Mutating a nanobody against a sigma-70 region 2 domain-containing protein

The target is an RNA polymerase sigma-70 region 2 domain-containing protein from Telmatocola sphagniphila, possibly one domain of it: MLIPMTVPVSIPVLSLEARQQAFVTILPLLETKARFALRDLASPHDREDAVAEVVALAWEHFRQSRPLPASRFIQQIPLFIATVRQRLSSCPV

The starting binder is a nanobody of 113 residues: EVQLVESGGGVVQPGGSLRLSCVASRISFRLSLMAWYRQTPGNQRDWLATISSRGTTDYADSVKGRFTVSRDNAKNTVYLQMNSLRPEDTALYYCRDIIRNYWGQGTLVTVSS

A model of the two together, with the target as the first chain:
């Protein structure tokens, strides 16, 4: 039986580096969902920036809590996307 | 086509300071999750700091309070200000675009008395 080389369920304290590594494993899904949800942005540069902001926001939440199972963290992705959309629409006129 | 070029490394005495730069060419640098790592011979690259496009930062405990990451999007540049340097900080320092998984070639920092 292989022991996982990623974040084990039973480890109570992880360094920020170990959490960074765990976050990298979920990045492809996060980026895919964000790109799809933000596809309505006309500028490719604005879309890439918004996706990057979703990733940065998601990292901020992931680093501040104990590592979550992937299925639970996936449920939070729409909230991060909605937050970025709200920030984009709050630009002064 | 994307290149990350680090600079600003050198030799400094313990307690000294250095400022590293990482210039990104021909990318949408407004993209967001840039990081600094360092590596000593025979070891994996160690994460040091991360900065988002909006300036949100994180630091490894080993450098928190001594290192500061910042960015200038107009210049496509990320900086690492390193203060209170110790001999243990001697390493090859890399910047990384985490989302696109691009790495620079590294800049050497040597801290010796």
């Amino acid at each position: 039986m292989l022991i996982p080389m990623t974040v084990p369920v039973s480890i109570p304290v992880l360094s920020l580096e170990a959490r960074q590594q765990a976050f990298v494993t979920i990045l492809p899904l996060l980026e895919t969902k964000a790109r799809f949800a933000l596809r309505d942005l006309a500028s490719p540069h604005d879309r890439e920036d918004a996706v990057a902001e979703v990733v940065a926001l998601a990292w901020e939440h992931f680093r501040q809590s104990r590592p979550l199972p992937a299925s639970r963290f996936i449920q939070q992705i729409p909230l991060f996307i909605a937050t970025v959309r709200q920030r984009l629409s709050s630009c002064p006129v | 086509e994307v290149q990350l070029v680090e600079s600003g490394g050198g030799v400094v005495q313990p307690g000294g300071s250095l400022r590293l730069s990482c210039v990104a060419s021909r990318i949408s640098f407004r993209l967001s999750l840039m990081a600094w790592y360092r590596q000593t011979p025979g070891n994996q690259r160690d994460w040091l700091a991360t900065i988002s496009s909006r300036g949100t930062t994180d630091y490894a405990d080993s450098v928190k309070g001594r290192f500061t990451v910042s960015r200038d999007n107009a210049k496509n540049t990320v900086y690492l200000q390193m203060n209170s340097l110790r001999p243990e900080d001697t390493a090859l320092y890399y910047c990384r675009d985490i989302i696109r998984n691009y790495w620079g070639q590294g800049t050497l920092v040597t801290v010796s008395s």

Residues are numbered sequentially along each chain, not by an antibody scheme. The site is a helical surface where hydrophobic residues, including Phe23, Ala52, Val55 and Trp59, lie among charged ones. At the outset, binder Arg30, Arg54 and Asp58 form salt bridges with target Asp49, Glu53 and Arg63, respectively. Binder Leu31 rests against target Glu48 and Ala52, Ile99 against target Ala52 and Val55, and framework Trp47 against target Leu16, Glu17 and Gln20.

All structures and effects here come from comparing computed models, and none is measured. Each trial mutates the best design so far, called the template, and is judged against it.

1. Given Asp58→Asn in CDR2, predicted binding to the target drops. In the template, Asp58 forms a salt bridge with target Arg63, whereas the variant has no reliable placement on the target. Asparagine keeps nearly the same shape but lacks the charge, which suggests that the charge matters here.

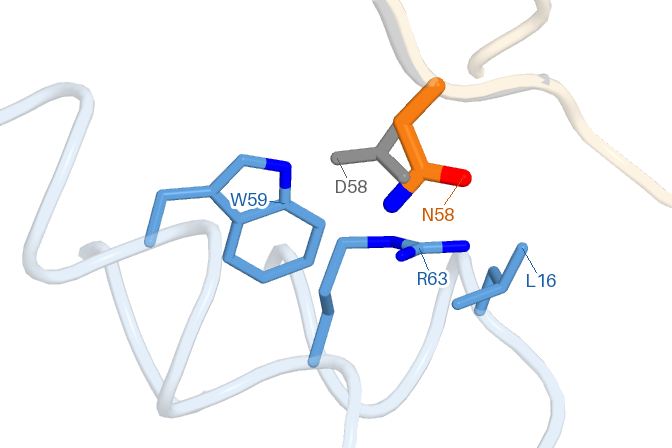
Asp58→Asn laid onto the template's pose near target Leu16, Trp59 and Arg63, with the old side chain gray, the new one orange and target residues blue. Only one of the repeated predictions is pictured each time, with dashes for its possible hydrogen bonds; the text follows the consensus of the predictions, so the two can differ.

2. One would expect the Ser53→Asp variant, also in CDR2, to bind more weakly than the template. The serine only grazes target Glu53, and with aspartate the binding geometry becomes uncertain. A plausible cause is repulsion between the new carboxylate and that glutamate.

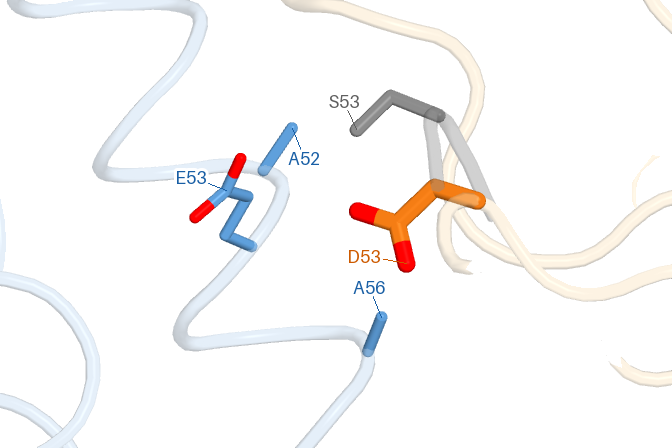
Binder Ser53→Asp with target Ala52, Glu53 and Ala56.

3. For the binder carrying Arg30→Gly in CDR1, the modelled association is disfavored relative to the template. Glycine has no side chain to maintain the salt bridge with target Asp49, and no dependable pose emerges. The lost charge pair is a likely cause, although glycine may also loosen the loop.

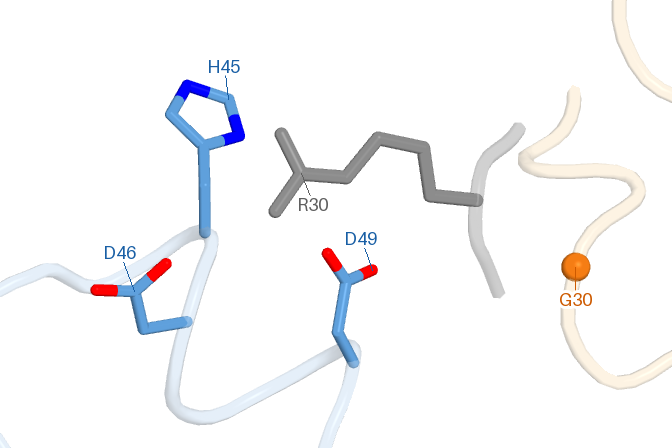
Binder Arg30→Gly with target His45, Asp46 and Asp49.

4. The Ile99→Arg variant, in CDR3, is predicted to bind the target better. Arginine keeps the isoleucine's packing against target Ala52 and Val55, adds target Leu27, and forms a salt bridge with target Glu31. Its long aliphatic stem and charged tip appear to suit this mixed surface, despite the like charge of nearby target Arg35. Elsewhere, binder Thr56 gains a hydrogen bond and packing with target Glu60, and Thr57 a backbone hydrogen bond with target Arg63. This variant becomes the template.

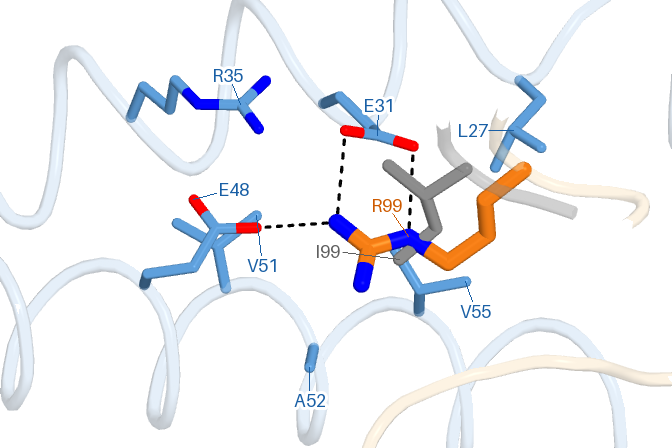
Binder Ile99→Arg with target Leu27, Glu31, Arg35, Ala52 and Val55.

5. With Leu33→Tyr, Asp58→Tyr and Arg100→Ser together, predicted binding falls sharply. In the template, Leu33 lies against target Phe23 and Trp59, Asp58 packs on target Trp59 and pairs with Arg63, and Arg100 just brushes target Glu48. The variant cannot be positioned with confidence. Losing the charge at position 58 fits trial 1, but the three effects cannot be separated.

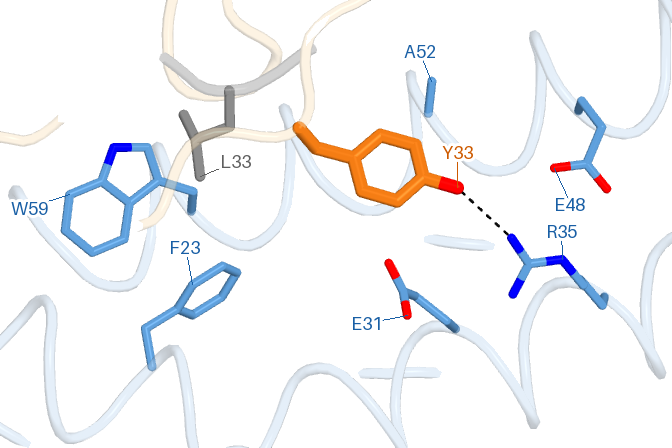
Binder Leu33→Tyr with target residues including Phe23, Ala52 and Trp59.

6. The Leu33→Phe variant, in CDR1, is expected to bind more tightly than the template. Where leucine meets target Phe23 and Trp59, phenylalanine meets target Val55, Ala56 and Trp59, so the broad ring probably covers this hydrophobic patch more fully. Binder Asp58 gains packing on target Leu16, and Arg99 on target Glu31, while binder Leu31, Thr50 and Thr56 each lose some packing. Phe33 joins Arg99 in the template.

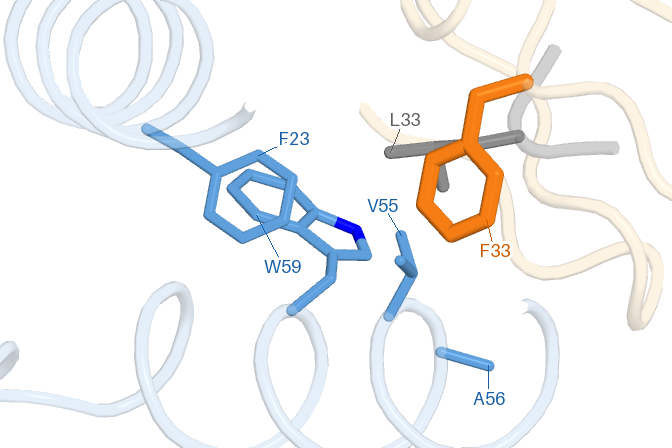
Binder Leu33→Phe with target Phe23, Val55, Ala56 and Trp59.

7. With Arg99→Phe, the computed association is strongly disfavored. The ring lies against target Val24 and Leu27, giving up the arginine's salt bridge with target Glu31 and its packing on Ala52 and Val55. Binder Trp47 also loses its packing on target Gln20. An aromatic ring serves position 33, but here it apparently cannot replace a flexible, charged side chain.

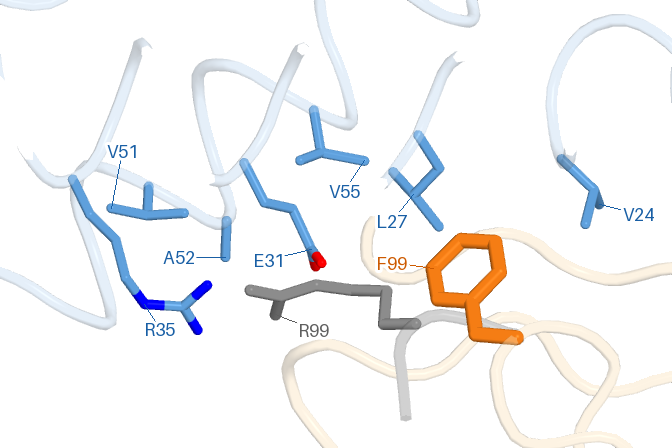
Binder Arg99→Phe with target Val24, Leu27, Glu31, Ala52 and Val55.

8. The Phe33→Ile variant binds the target worse, by prediction. Isoleucine retains target Trp59 but no longer reaches Val55 or Ala56. Binder Thr50 gains packing on target Trp59, and Arg99 loses packing on target Glu31. Like leucine, isoleucine seems too small for the patch, so hydrophobicity alone is not enough.

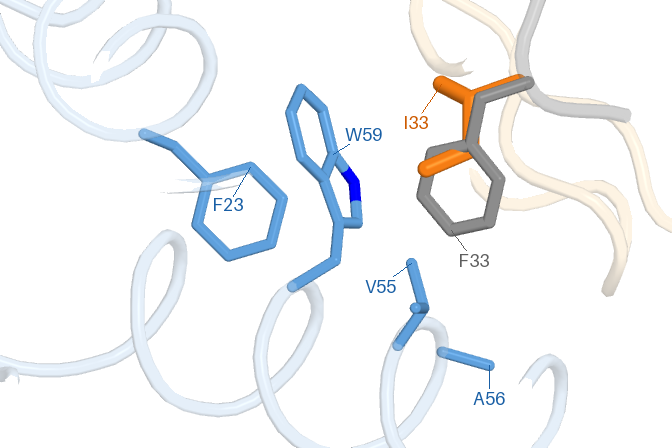
Binder Phe33→Ile with target Phe23, Val55, Ala56 and Trp59.

9. Given Arg30→Leu, modelled binding drops steeply. The arginine hydrogen-bonds to target His45 and forms a salt bridge with Asp49, while leucine offers only a backbone hydrogen bond to target Asp49 and packing on Glu53. Binder Thr56 regains packing on target Glu60, but Phe33 slips off target Val55 and Ala56, and Arg99 off target Ala52. Taken with trial 3, this suggests that the arginine anchors CDR1 to an acidic part of the surface.

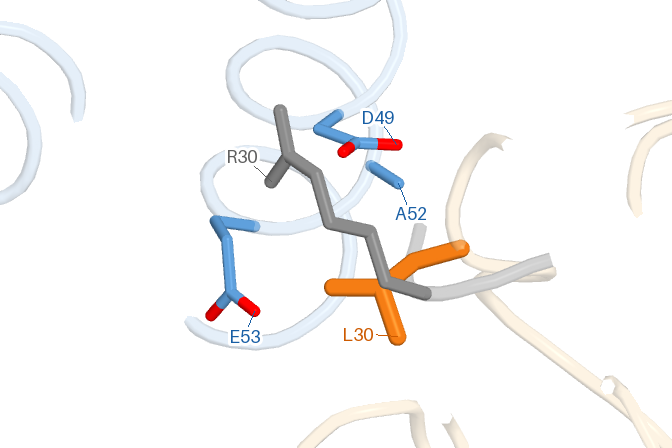
Binder Arg30→Leu, with the old binder laid onto the new pose, near target Asp49, Ala52 and Glu53.

10. One would expect the Arg99→Val variant to bind far more weakly than the template. The short valine touches only target Val55, forfeiting Leu27, Ala52 and the salt bridge with Glu31. Relief from the like charge of target Arg35 evidently does not compensate.

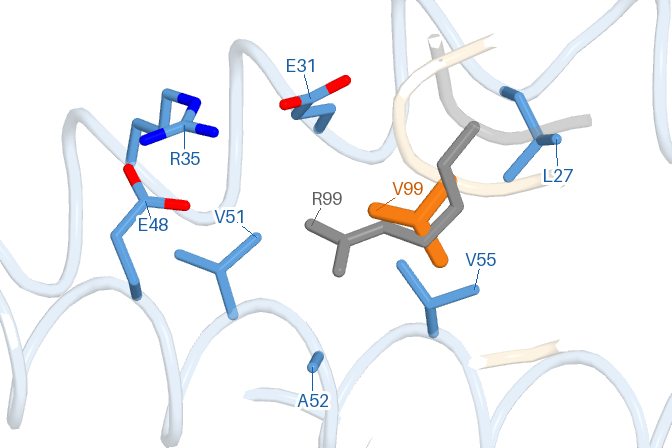
Binder Arg99→Val with target Leu27, Glu31, Arg35, Ala52 and Val55.

11. For the binder carrying Ser52→His in CDR2, the predicted association is much less favorable. Serine makes only glancing contact with target Trp59, whereas histidine packs against it and forms a hydrogen bond. Binder Thr50 also gains packing on target Gln20. However, binder Phe33, Trp47 and Arg99 lose packing on target Ala56, Gln20 and Glu31, respectively. The larger side chain may make its own contacts at the expense of the surrounding fit.

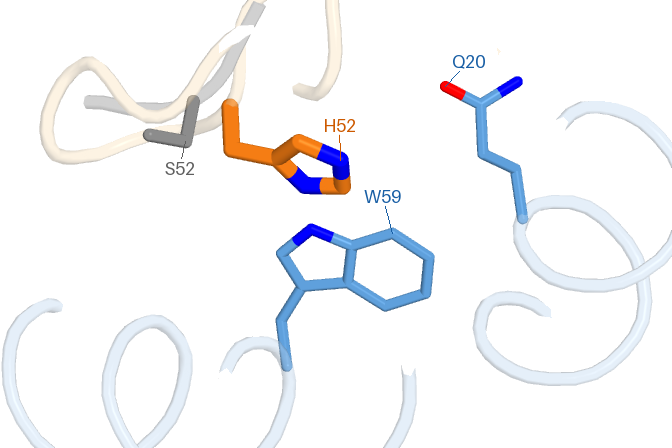
Binder Ser52→His with target Gln20 and Trp59.

12. The variant combining Arg54→Ser, Asp58→Ile and Arg99→Leu is predicted to bind much worse. These mutations remove the binder's charged partners for target Glu53, Arg63 and Glu31, and no trustworthy pose remains. Other trials point to positions 58 and 99, so the contribution of Arg54, which also packs on target Ala56 and lies near the like-charged Arg87, stays unknown.

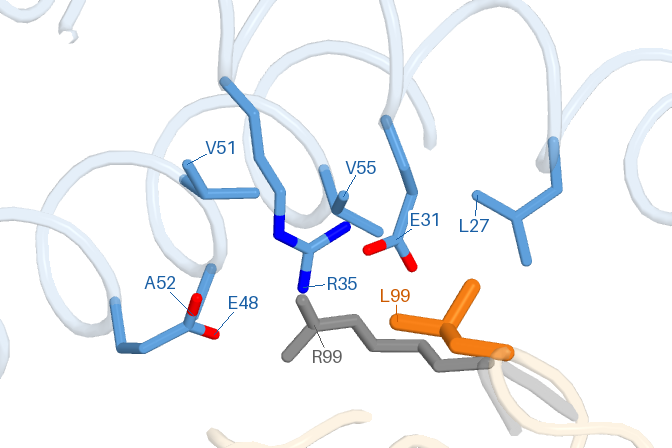
Binder Arg99→Leu laid onto the template's pose near target Leu27, Glu31, Ala52 and Val55.

13. With Leu31→Val, Asp58→Trp and Tyr59→Lys, computed binding declines greatly. In the template, Leu31 packs on target Glu48 and Ala52, Asp58 pairs with target Arg63, and Tyr59 only skims target Leu16. The variant's placement is too uncertain to yield contacts. Replacing the aspartate with a bulky neutral ring is a reasonable suspect, but either other mutation could contribute.

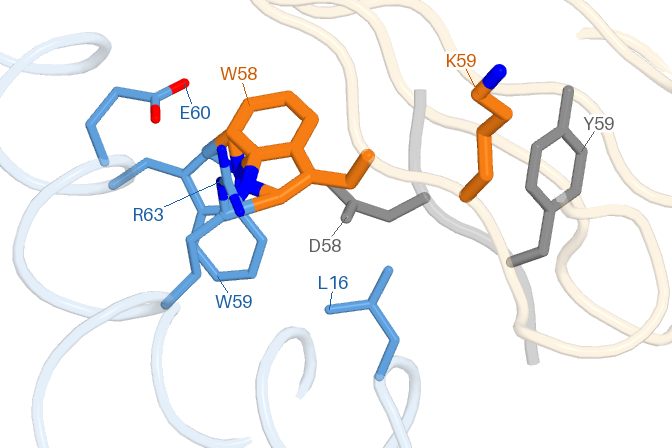
Binder Asp58→Trp and Tyr59→Lys with target Leu16, Trp59, Glu60 and Arg63.

14. The Ile98→Val variant, in CDR3, is expected to bind about as tightly as the template. Isoleucine packs on target Val24, while the shorter valine only brushes Val24 and Leu27. Binder Leu31 gains packing on target Asp49, Phe33 loses target Val55 and Ala56, and Thr50 loses a hydrogen bond to target Gln20. The contacts do not explain why these losses cost so little. The template keeps Ile98.

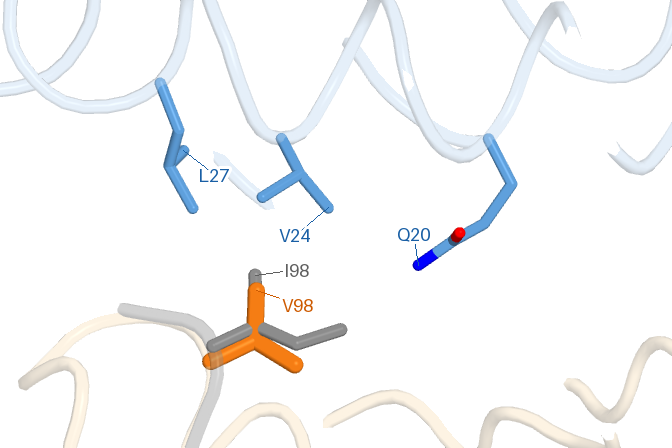
Binder Ile98→Val with target Gln20, Val24 and Leu27.

15. For the binder carrying Thr50→Asp, Thr56→Val and Arg96→Val, the modelled association is heavily disfavored. Position 50 trades its hydrogen bond with target Gln20 for one with Trp59 and a salt bridge with Arg63. Val56 loses the threonine's hold on target Glu60 and Arg63, and position 96 remains marginal. The binder shifts, its Arg45 pairing with target Glu17 while its Leu31, Phe33 and Trp47 lose packing. New salt bridges apparently do not offset the disturbed fit, though no single mutation can be blamed.

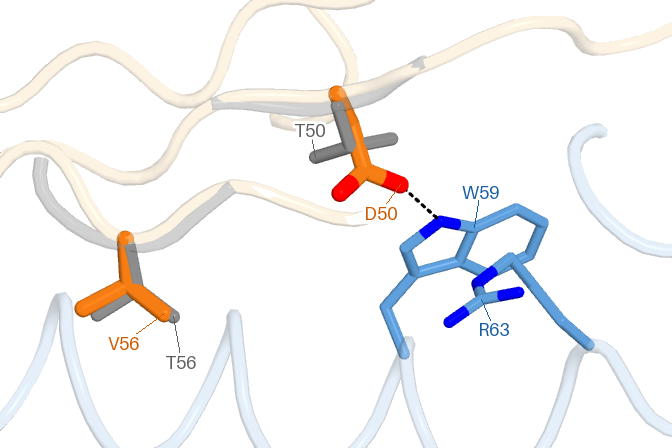
Binder Thr50→Asp and Thr56→Val, with the old binder laid onto the new pose, near target Trp59 and Arg63.

16. The variant with Phe33→Leu, Thr56→Ser and Arg99→Leu is predicted to bind far worse. Leu33 touches only target Trp59, and Leu99 packs on target Phe23 and Val55 but cannot pair with Glu31. Ser56 keeps the hydrogen bond to target Glu60 but leaves Arg63. The pose moves, with new contacts from binder Ser52, Thr57 and Ile98. The result agrees with the earlier preferences at positions 33 and 99 without isolating either.

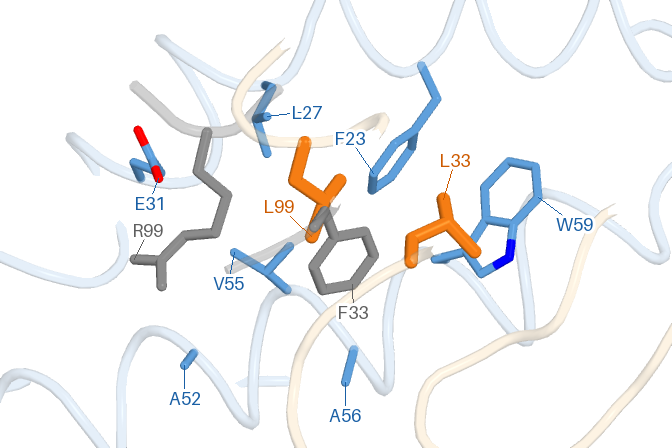
Binder Arg99→Leu and Phe33→Leu with target Phe23, Glu31, Val55, Ala56 and Trp59.

17. Given Thr56→Gln, Thr57→Ala and Tyr59→Glu in CDR2, predicted binding rises. Gln56 keeps the packing on target Arg63 but drops the hydrogen bond to Glu60. Ala57 loses the threonine's faint contact with target Arg63, and Glu59, like the tyrosine, hardly reaches target Leu16. Binder Tyr37 gains a hydrogen bond to target Gln20, while Asp58 loses packing on target Leu16. These contacts do not clearly explain the gain, and all three mutations enter the template with the credit unassigned.

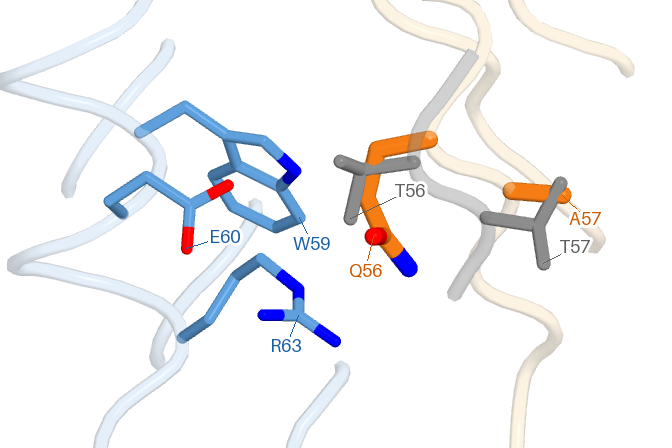
Binder Thr56→Gln and Thr57→Ala with target Trp59, Glu60 and Arg63.

18. One would expect the variant with Gln56→His, Asp58→Glu and Arg99→Ser to bind much more weakly than the template. It has no well-defined pose. Gln56 and Asp58 both meet target Arg63 in the template, and Asp58 also hydrogen-bonds to target Trp59. Glutamate keeps the charge but is longer, while serine at position 99 cannot form the salt bridge with target Glu31. That loss could account for the result, so the other two mutations cannot be judged.

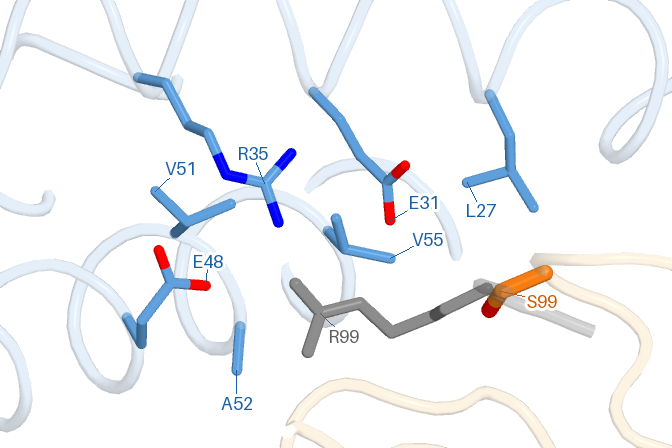
Binder Arg99→Ser with target Leu27, Glu31, Arg35, Ala52 and Val55.

The best design is the template from trial 17, carrying Leu33→Phe, Thr56→Gln, Thr57→Ala, Tyr59→Glu and Ile99→Arg. Its modelled interface is confident, and it is predicted to bind far better than the starting nanobody.

Its sequence is: EVQLVESGGGVVQPGGSLRLSCVASRISFRLSFMAWYRQTPGNQRDWLATISSRGQADEADSVKGRFTVSRDNAKNTVYLQMNSLRPEDTALYYCRDIRRNYWGQGTLVTVSS

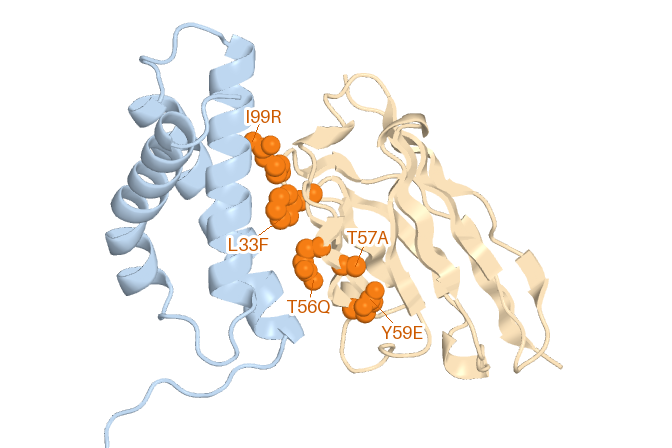
The final complex, with the target pale blue, the binder pale orange and the side chains that differ from the start as orange spheres.

For this target, the predictions favor a hydrophobic center flanked by matched charges. At binder position 33, phenylalanine is preferred to leucine or isoleucine, and in the final model it covers target Phe23, Val55, Ala56 and Trp59. Position 99 favors arginine, which lies along target Ala52 and Val55 and pairs with Glu31. Position 30 favors arginine opposite target Asp49, and position 58 aspartate opposite target Arg63. Binder Leu31, Tyr37, Trp47, Thr50 and Arg54 supply further contacts, though none is tested alone. Position 98 tolerates valine, and Gln56, Ala57 and Glu59 are supported only as a set.

The predictions argue against neutral replacements at binder positions 30, 58 and 99, against aspartate at position 53 beside target Glu53, and against the bulk of histidine at position 52. They favor mutations that extend the interface while leaving its salt bridges and central packing in place.